The target is a Caudovirales tail fibre assembly protein from Burkholderia.

Target sequence: MAYTNEHMVFTLMEMYPHLAHWKDYKVAHPCCPVSGEQNADPWIVEWTAPDVKPRAEWVLDYFHEHEEEICAKLARYHRDDKLRFSDQFASLPSDAPPYLVDRHAKIVEYRAKLRDIENLPGWPLEVEWPEFPQ

Starting minibinder sequence: GAKRPVVRIDLSPEEAFRLVQRLYELAGDADLAFEAVDRLKNLPGPKLPDPDAEDESPEERARRRRELDEASRRVREEAEALLRRLERRRRR

Folding the sequences together gives this model.
């Protein structure tokens, strides 16, 4: 299972609920210079809060201790983005042709799966998202 | 430098959402649009010194902060430029 910038940010949000990402701290991860893929754990690249800056290994230890909770919050964050995006498909014109009525029904099913996120494969650590219809 | 990380800077939630909408309008594929926005967040940025390096001077810290701010601005500019290129292609 990967430990990404987003995992570290959501871990810091739990450790320091009075601080804010991008305001009080920023995170980054190193990348392979050829592929661009993450090749090591993230670290805190800026810390301007009065609190003592945690060591990267302390944040990682906290993540592992609270892994399921933190991953669940991150997954719900991504789920909410997908729901917000799909809001534009929530309505049909009154004269909608049958193919749009059928697509809308599939959108309703998609959104229902997102709302029932705890039953998606891989919840909460590595969620397998439903395919967007059409 | 081989020791300096390539930084990955997040877009704000509003910028990311707006980009998904625009890419969906161009591609007609929502899953691809979400994937593309995730890829833009992971584009190579400037190399930065290791913030936990034992010898980071105040000047190096100040330079790192400026480079991080510039990297954040560059990612957003690249995302907007990508959108404009895709929009122009669609209208032709």
């Amino acid at each position: 299972m990967a430990y990404t910038n987003e995992h570290m940010v959501f871990t810091l949000m739990e450790m320091y609920p009075h601080l804010a990402h991008w305001k009080d701290y920023k995170v980054a991860h190193p990348c392979c210079p050829v592929s661009g893929e993450q090749n090591a754990d993230p670290w805190i690249v800026e810390w301007t809060a009065p609190d003592v800056k945690p060591r990267a290994e302390w944040v990682l230890d906290y993540f592992h201790e609270h892994e399921e909770e933190i991953c669940a919050k991150l997954a719900r964050y991504h789920r909410d983005d997908k729901l917000r995006f799909s809001d534009q498909f929530a309505s049909l014109p009154s004269d909608a042709p049958p193919y749009l009525v059928d697509r809308h029904a599939k959108i309703v099913e998609y959104r229902a799966k997102l709302r029932d996120i705890e039953n998606l494969p891989g919840w909460p650590l590595e969620v397998e998202w439903p395919e967007f219809p059409q | 430098g081989a020791k300096r990380p390539v930084v990955r800077i997040d877009l704000s939630p509003e910028e990311a959402f707006r980009l998904v909408q625009r890419l969906y309008e161009l591609a007609g594929d929502a899953d691809l649009a979400f994937e593309a926005v995730d890829r833009l967040k992971n584009l190579p940025g400037p190399k930065l010194p290791d913030p936990d390096a034992e010898d980071e001077s105040p000047e190096e810290r100040a330079r790192r902060r400026r480079e991080l701010d510039e990297a954040s601005r560059r990612v957003r500019e690249e995302a907007e430029a990508l959108l404009r290129r895709l929009e122009r292609r669609r209208r032709r």

All structures and changes in binding described here are computed predictions, not measurements.

## Mutant 1: P5S

P5S is predicted to leave binding essentially unchanged. Pro5, in the binder's N-terminal loop, rests against the target's Pro30 and Trp43, which the serine only grazes. Elsewhere, binder Val6 settles against target Cys31, while binder Gln21 slips off target Phe85. The proline's packing seems dispensable, but serine offers no advantage, and the starting design remains the current lead.

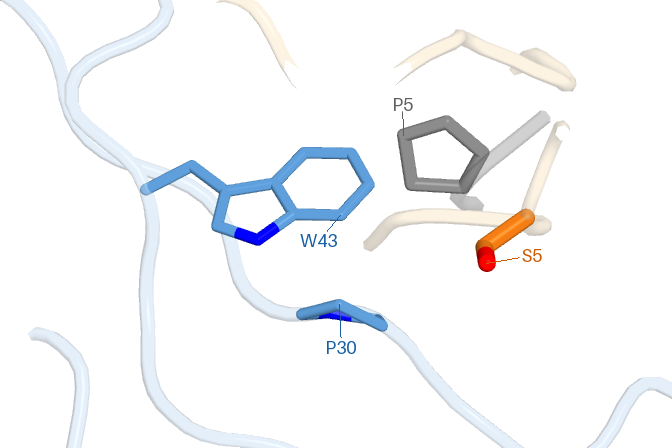
P5S beside the target's Pro30 and Trp43, with the old side chain in gray, the new one in orange and target residues in blue. Throughout, dashed lines are the polar contacts of just the one model drawn; the discussion ignores those that don't recur across predictions.

## Mutant 2: E14N

The E14N variant is predicted to engage the target less strongly than the current lead. Glu14, on the binder's first helix, forms a salt bridge with target Arg84. Asparagine is shorter and neutral and finds no stable partner, so the lost charge pair probably explains the decline. Glu14 stays.

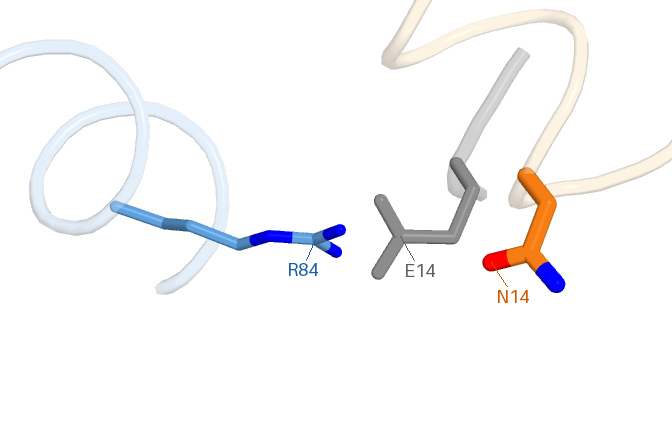
E14N with the target's Arg84.

## Mutant 3: R65E

R65E is classed as affinity-lowering in the prediction. Arg65, on the binder's third helix, pairs with Glu46 on a target strand. Reversing the charge breaks that bridge, and the glutamate makes no lasting contact. New packing between binder Phe17 and target Asp81 apparently cannot compensate, and the mutation is dropped.

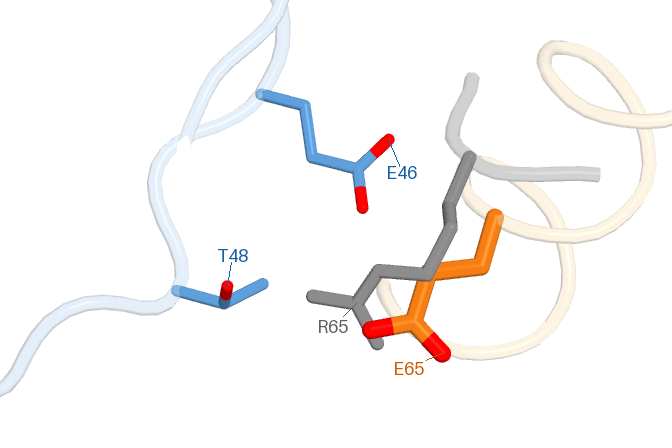
R65E with the target's Glu46 and Thr48.

## Mutant 4: V6Y

V6Y renders the binder neither more nor less potent in the model. Val6, in the N-terminal loop, only brushes the target's His29, Pro30 and Cys31. With tyrosine, the backbone hydrogen-bonds to that of target Cys31 and the residue packs against target Pro33. These extra contacts bring no clear gain, so valine stays.

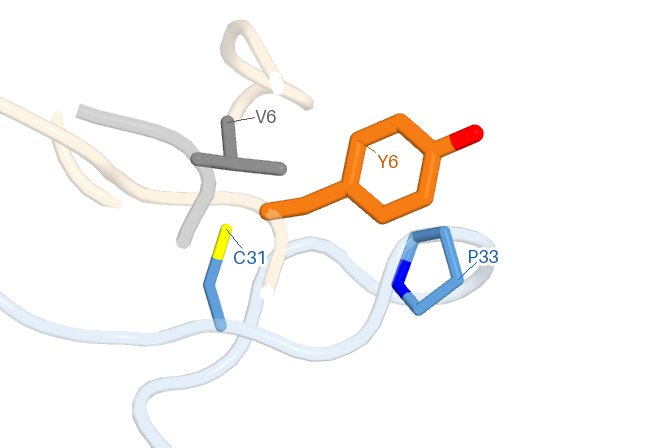
V6Y with the target's Cys31 and Pro33.

## Mutant 5: N42S

With N42S, the binder is expected to be on par with the current lead. Asn42, on the second helix, lies just within reach of the target's His29 and Gly36, and serine keeps only a glancing contact with Gly36. Binder Val6 also packs against target Cys31. Position 42 looks peripheral, and the mutation is not kept.

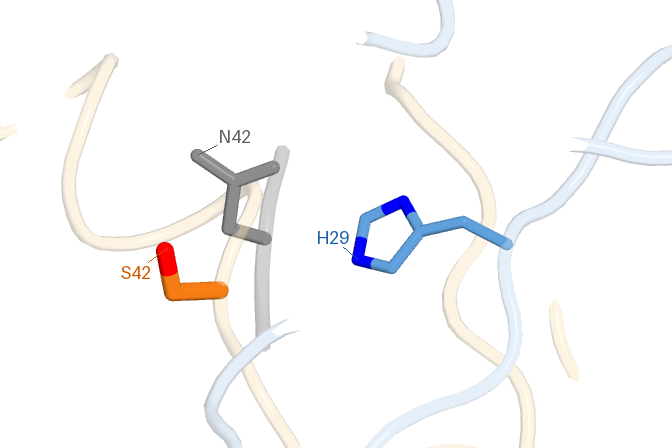
N42S with the target's His29.

## Mutant 6: E14V

E14V weakens predicted binding. Valine has neither the charge nor the reach to replace the binder's salt bridge to target Arg84, and it finds nothing else to hold. A small hydrophobic side chain thus fails as the neutral polar one did, and is set aside.

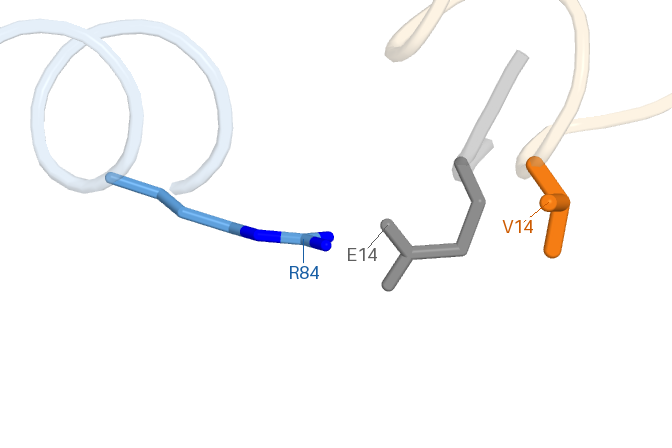
E14V with the target's Arg84.

## Mutant 7: E14R

In the model, the E14R variant engages the target less strongly than the current lead. Arginine is long enough, but it carries the same charge as target Arg84 and makes no steady contact. Binder Asp29 and the backbone of binder Ala30 gain hydrogen bonds to target Gln134, seemingly too little to offset the missing bridge. The glutamate is retained.

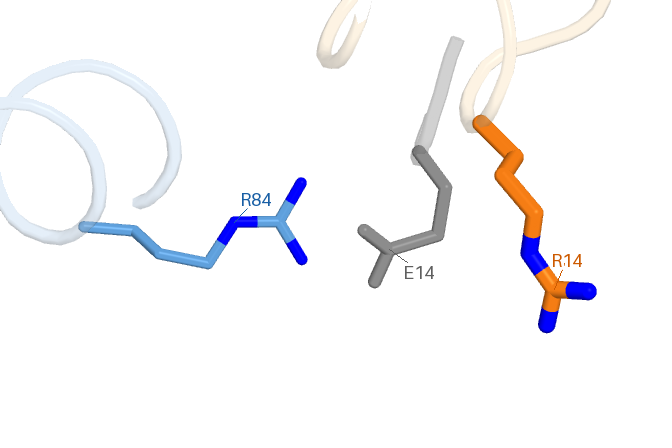
E14R with the target's Arg84.

## Mutant 8: Q21H

Q21H is computed to lower affinity. Gln21, on the binder's first helix, lies against target Phe85 and hydrogen-bonds to target Gln88. Histidine preserves the packing but loses the hydrogen bond, perhaps because its rigid ring cannot place a polar atom where the flexible amide does. Binder Phe17 and Pro51 gain contacts with target Asp81 and Ile44, respectively, but the mutant is not adopted.

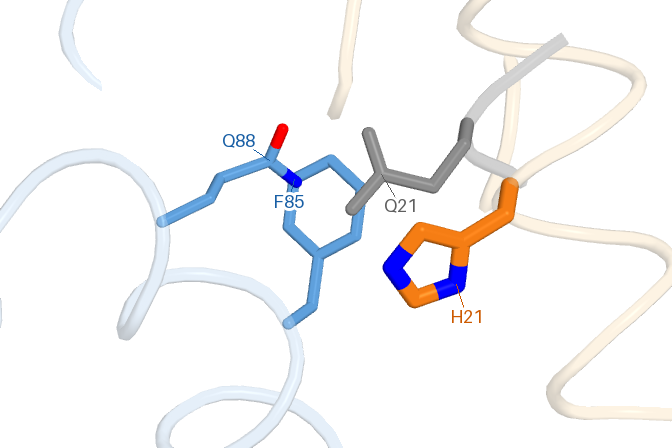
Q21H with the target's Phe85 and Gln88.

## Mutant 9: R65L

R65L is predicted to make the binder less potent. Leucine gives up the salt bridge to target Glu46 without a replacement, and binder Pro5 comes away from target Trp43. Since a neutral residue suffers as the acidic one did, losing the bridge is a likelier common cause than repulsion. Arg65 stays.

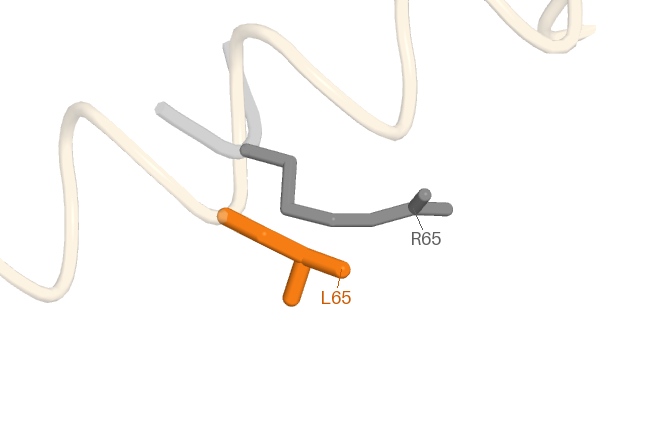
R65L, with the old binder laid onto the new pose and no target residue close enough to be drawn.

## Mutant 10: F34R

F34R is expected to give a far better binder than the current lead. Phe34, on the second helix, packs against the target's Asp81, Lys82 and Phe85. Arginine instead forms a salt bridge with Asp81, although it also comes near the like charge of Lys82. This partly charged patch plausibly suits a counter-charge better than an aromatic ring.

The wider interface shifts too, which may contribute. Binder Val6, Pro13 and Phe17 gain packing against target Cys31, His21 and Asp81, respectively, while binder Asp31 loses its hydrogen bond and packing with target Phe132. This mutant becomes the current lead.

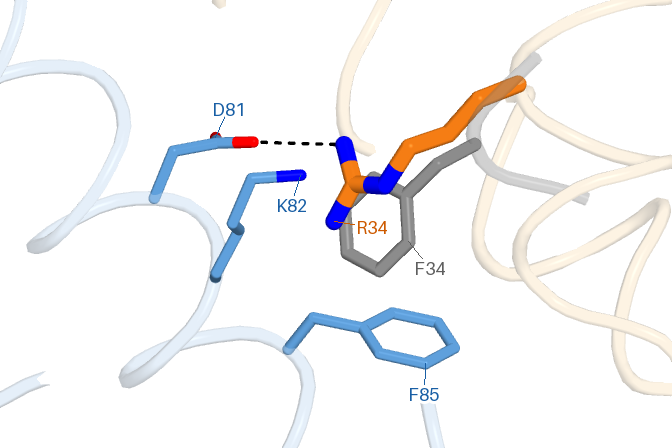
F34R with the target's Asp81, Lys82 and Phe85.

## Mutant 11: D52N

D52N greatly weakens predicted binding. In the current lead, Asp52, in the loop before the third helix, forms a salt bridge with target Lys53 and a hydrogen bond to the backbone of target Ala56. Asparagine has nearly the same shape yet keeps neither, which suggests that the charge anchors this loop. Binder Pro5 and Pro13 also lose their packing on target Pro30 and His21, though binder Tyr24 gains a hydrogen bond to target Arg103. Asp52 stays.

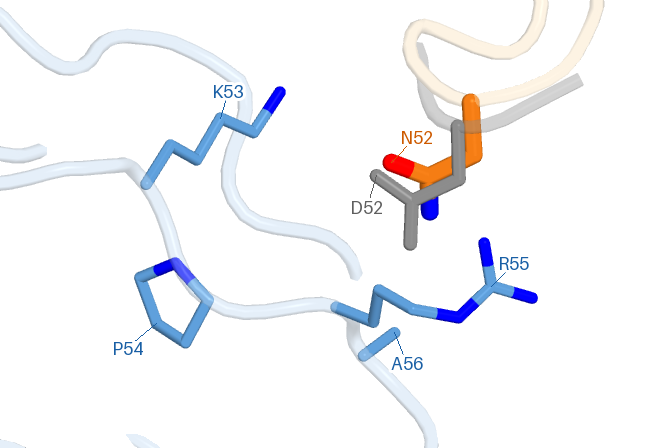
D52N with the target's Lys53, Pro54, Arg55 and Ala56.

## Mutant 12: D50N

The D50N variant is predicted to engage the target about as strongly as the current lead. Asp50, in the same binder loop, packs against target Trp43 without forming a salt bridge. Asparagine packs there too, and binder Val7 adds a contact with target Pro30. Unlike at position 52, the charge appears to matter little. The current lead stands.

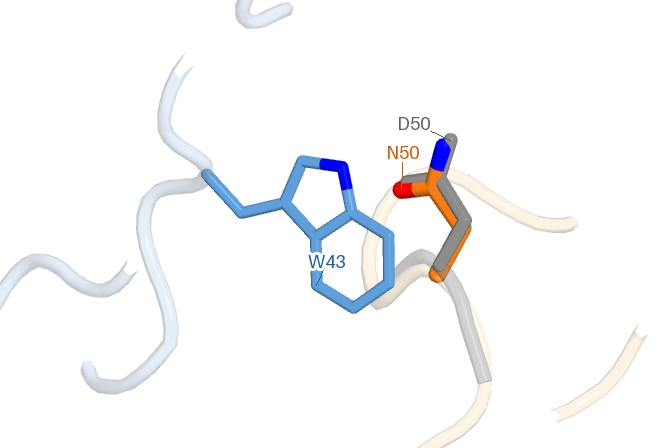
D50N with the target's Trp43.

## Mutant 13: F17W

F17W comes out as strongly affinity-lowering in the prediction. Phe17, on the binder's first helix, nestles against the target's Asp81, Arg84 and Phe85. Tryptophan keeps the first two but loses Phe85. The bridge from binder Glu14 to target Arg84 also breaks, and binder Ala30 leaves target Phe85 and Phe132. The larger ring probably pushes its neighbors out of register, and new contacts from binder Arg8 and Asp10 to target Asn5 do not rescue it. Phenylalanine stays.

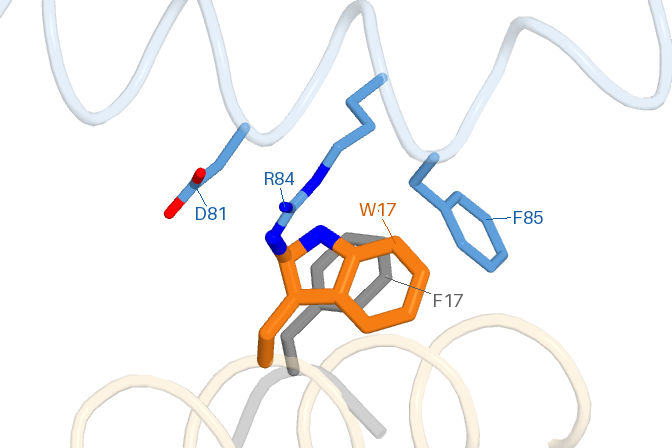
F17W with the target's Asp81, Arg84 and Phe85.

## Mutant 14: S72E

S72E renders the binder more potent in the model. Ser72, on the third helix, lay against target Trp22 in the starting design but has no steady contact in the current lead. The longer, negatively charged glutamate reaches target Lys26 and forms a salt bridge, the likely source of the gain. S72E joins F34R in the current lead.

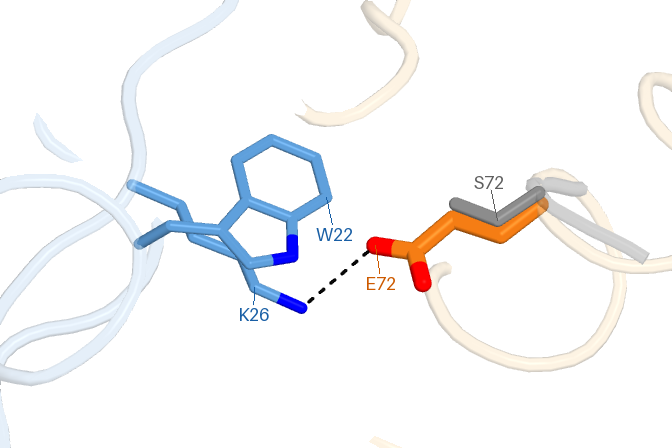
S72E with the target's Trp22 and Lys26.

## Mutant 15: L48M

L48M is expected to give a poorer binder than the current lead. Leu48, in the loop before the third helix, only skims target Trp43, and methionine just as lightly brushes target Trp43 and Val45. These contacts do not explain the decline. Leucine is kept.

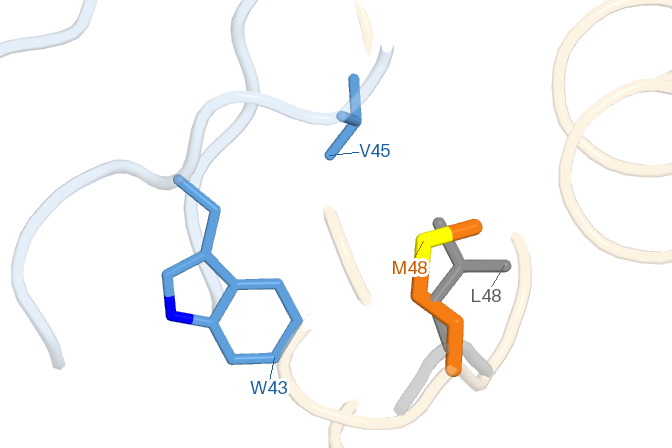
L48M with the target's Trp43 and Val45.

## Mutant 16: V6T

V6T leaves predicted binding about the same. In the current lead, binder Val6 already makes a backbone hydrogen bond with target Cys31 and packs against Cys31 and Pro33, and the similarly shaped threonine does likewise. The bridge from binder Arg34 to target Asp81 disappears without an evident penalty, a caution against crediting it with the whole F34R gain. The mutation is not carried forward.

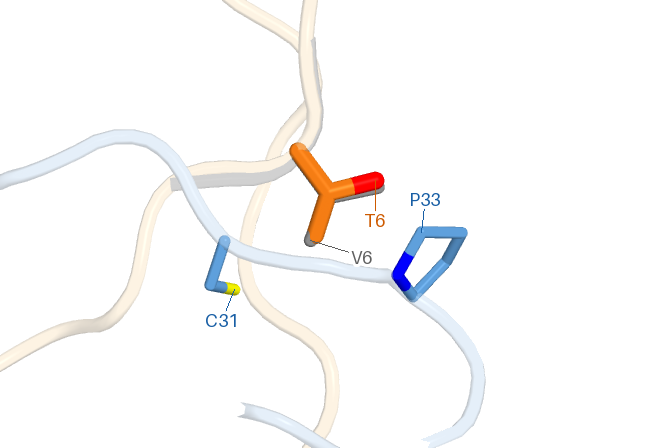
V6T with the target's Cys31 and Pro33.

## Mutant 17: E14I

The E14I variant is predicted to engage the target far less strongly than the current lead. Isoleucine loses the salt bridge to target Arg84 and makes no stable contact. Binder Arg18 is no longer near the like charge of Arg84, but any relief seems outweighed. Every replacement tried at position 14 loses the bridge and fares worse, though the contacts do not explain why this drop is so large. Glu14 stays.

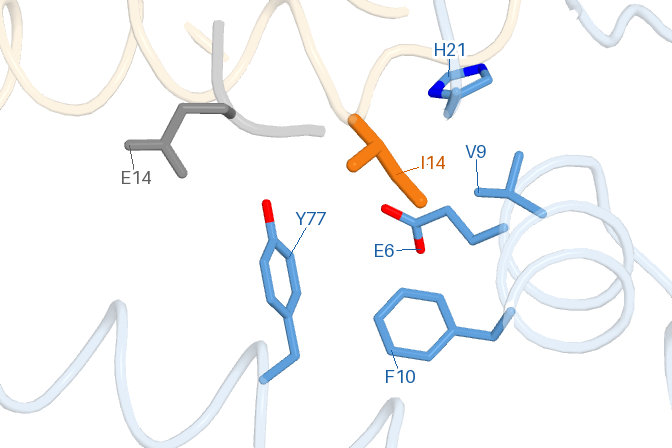
E14I, with the old binder laid onto the new pose, and the target's Glu6, Val9, Phe10, His21 and Tyr77.

## The final design

The best design overall carries F34R and S72E. It is predicted to bind far better than the starting design, and its interface is modelled with confidence.

Final sequence: GAKRPVVRIDLSPEEAFRLVQRLYELAGDADLAREAVDRLKNLPGPKLPDPDAEDESPEERARRRRELDEAERRVREEAEALLRRLERRRRR

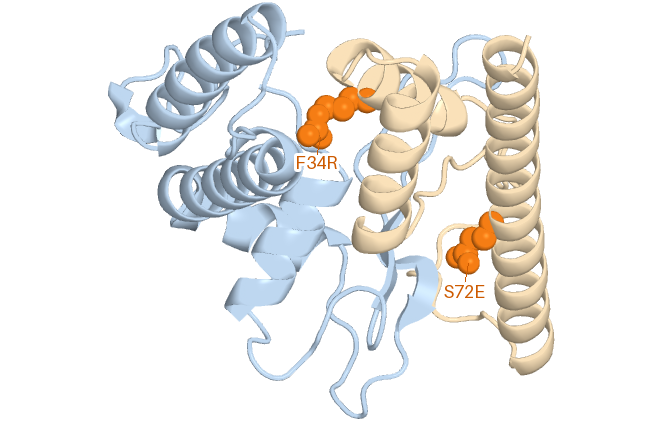
The final complex, with the target in pale blue, the binder in pale orange and the side chains that differ from the start as orange spheres.

## What this target wants

The predictions favor complementary charges: acidic binder residues at 14, 52 and 72, facing the target's Arg84, Lys53 and Lys26, and arginine at 34, facing target Asp81. Arg65 was also preferred to both replacements, although its bridge to target Glu46 is not evident in the final model.

Around target Phe85, the predictions favor a closely fitting set of binder side chains, with phenylalanine at 17 and a glutamine at 21 that also reaches target Gln88. Binder Val20, Tyr24 and Ala30 complete this patch but were not varied. Binder positions 5, 6, 42 and 50 tolerate the substitutions tried, without benefit.

The changes to avoid, on these predictions, are removing or reversing the charge at 14 or 65, neutralizing Asp52, enlarging Phe17 to tryptophan, and placing histidine at 21 or methionine at 48.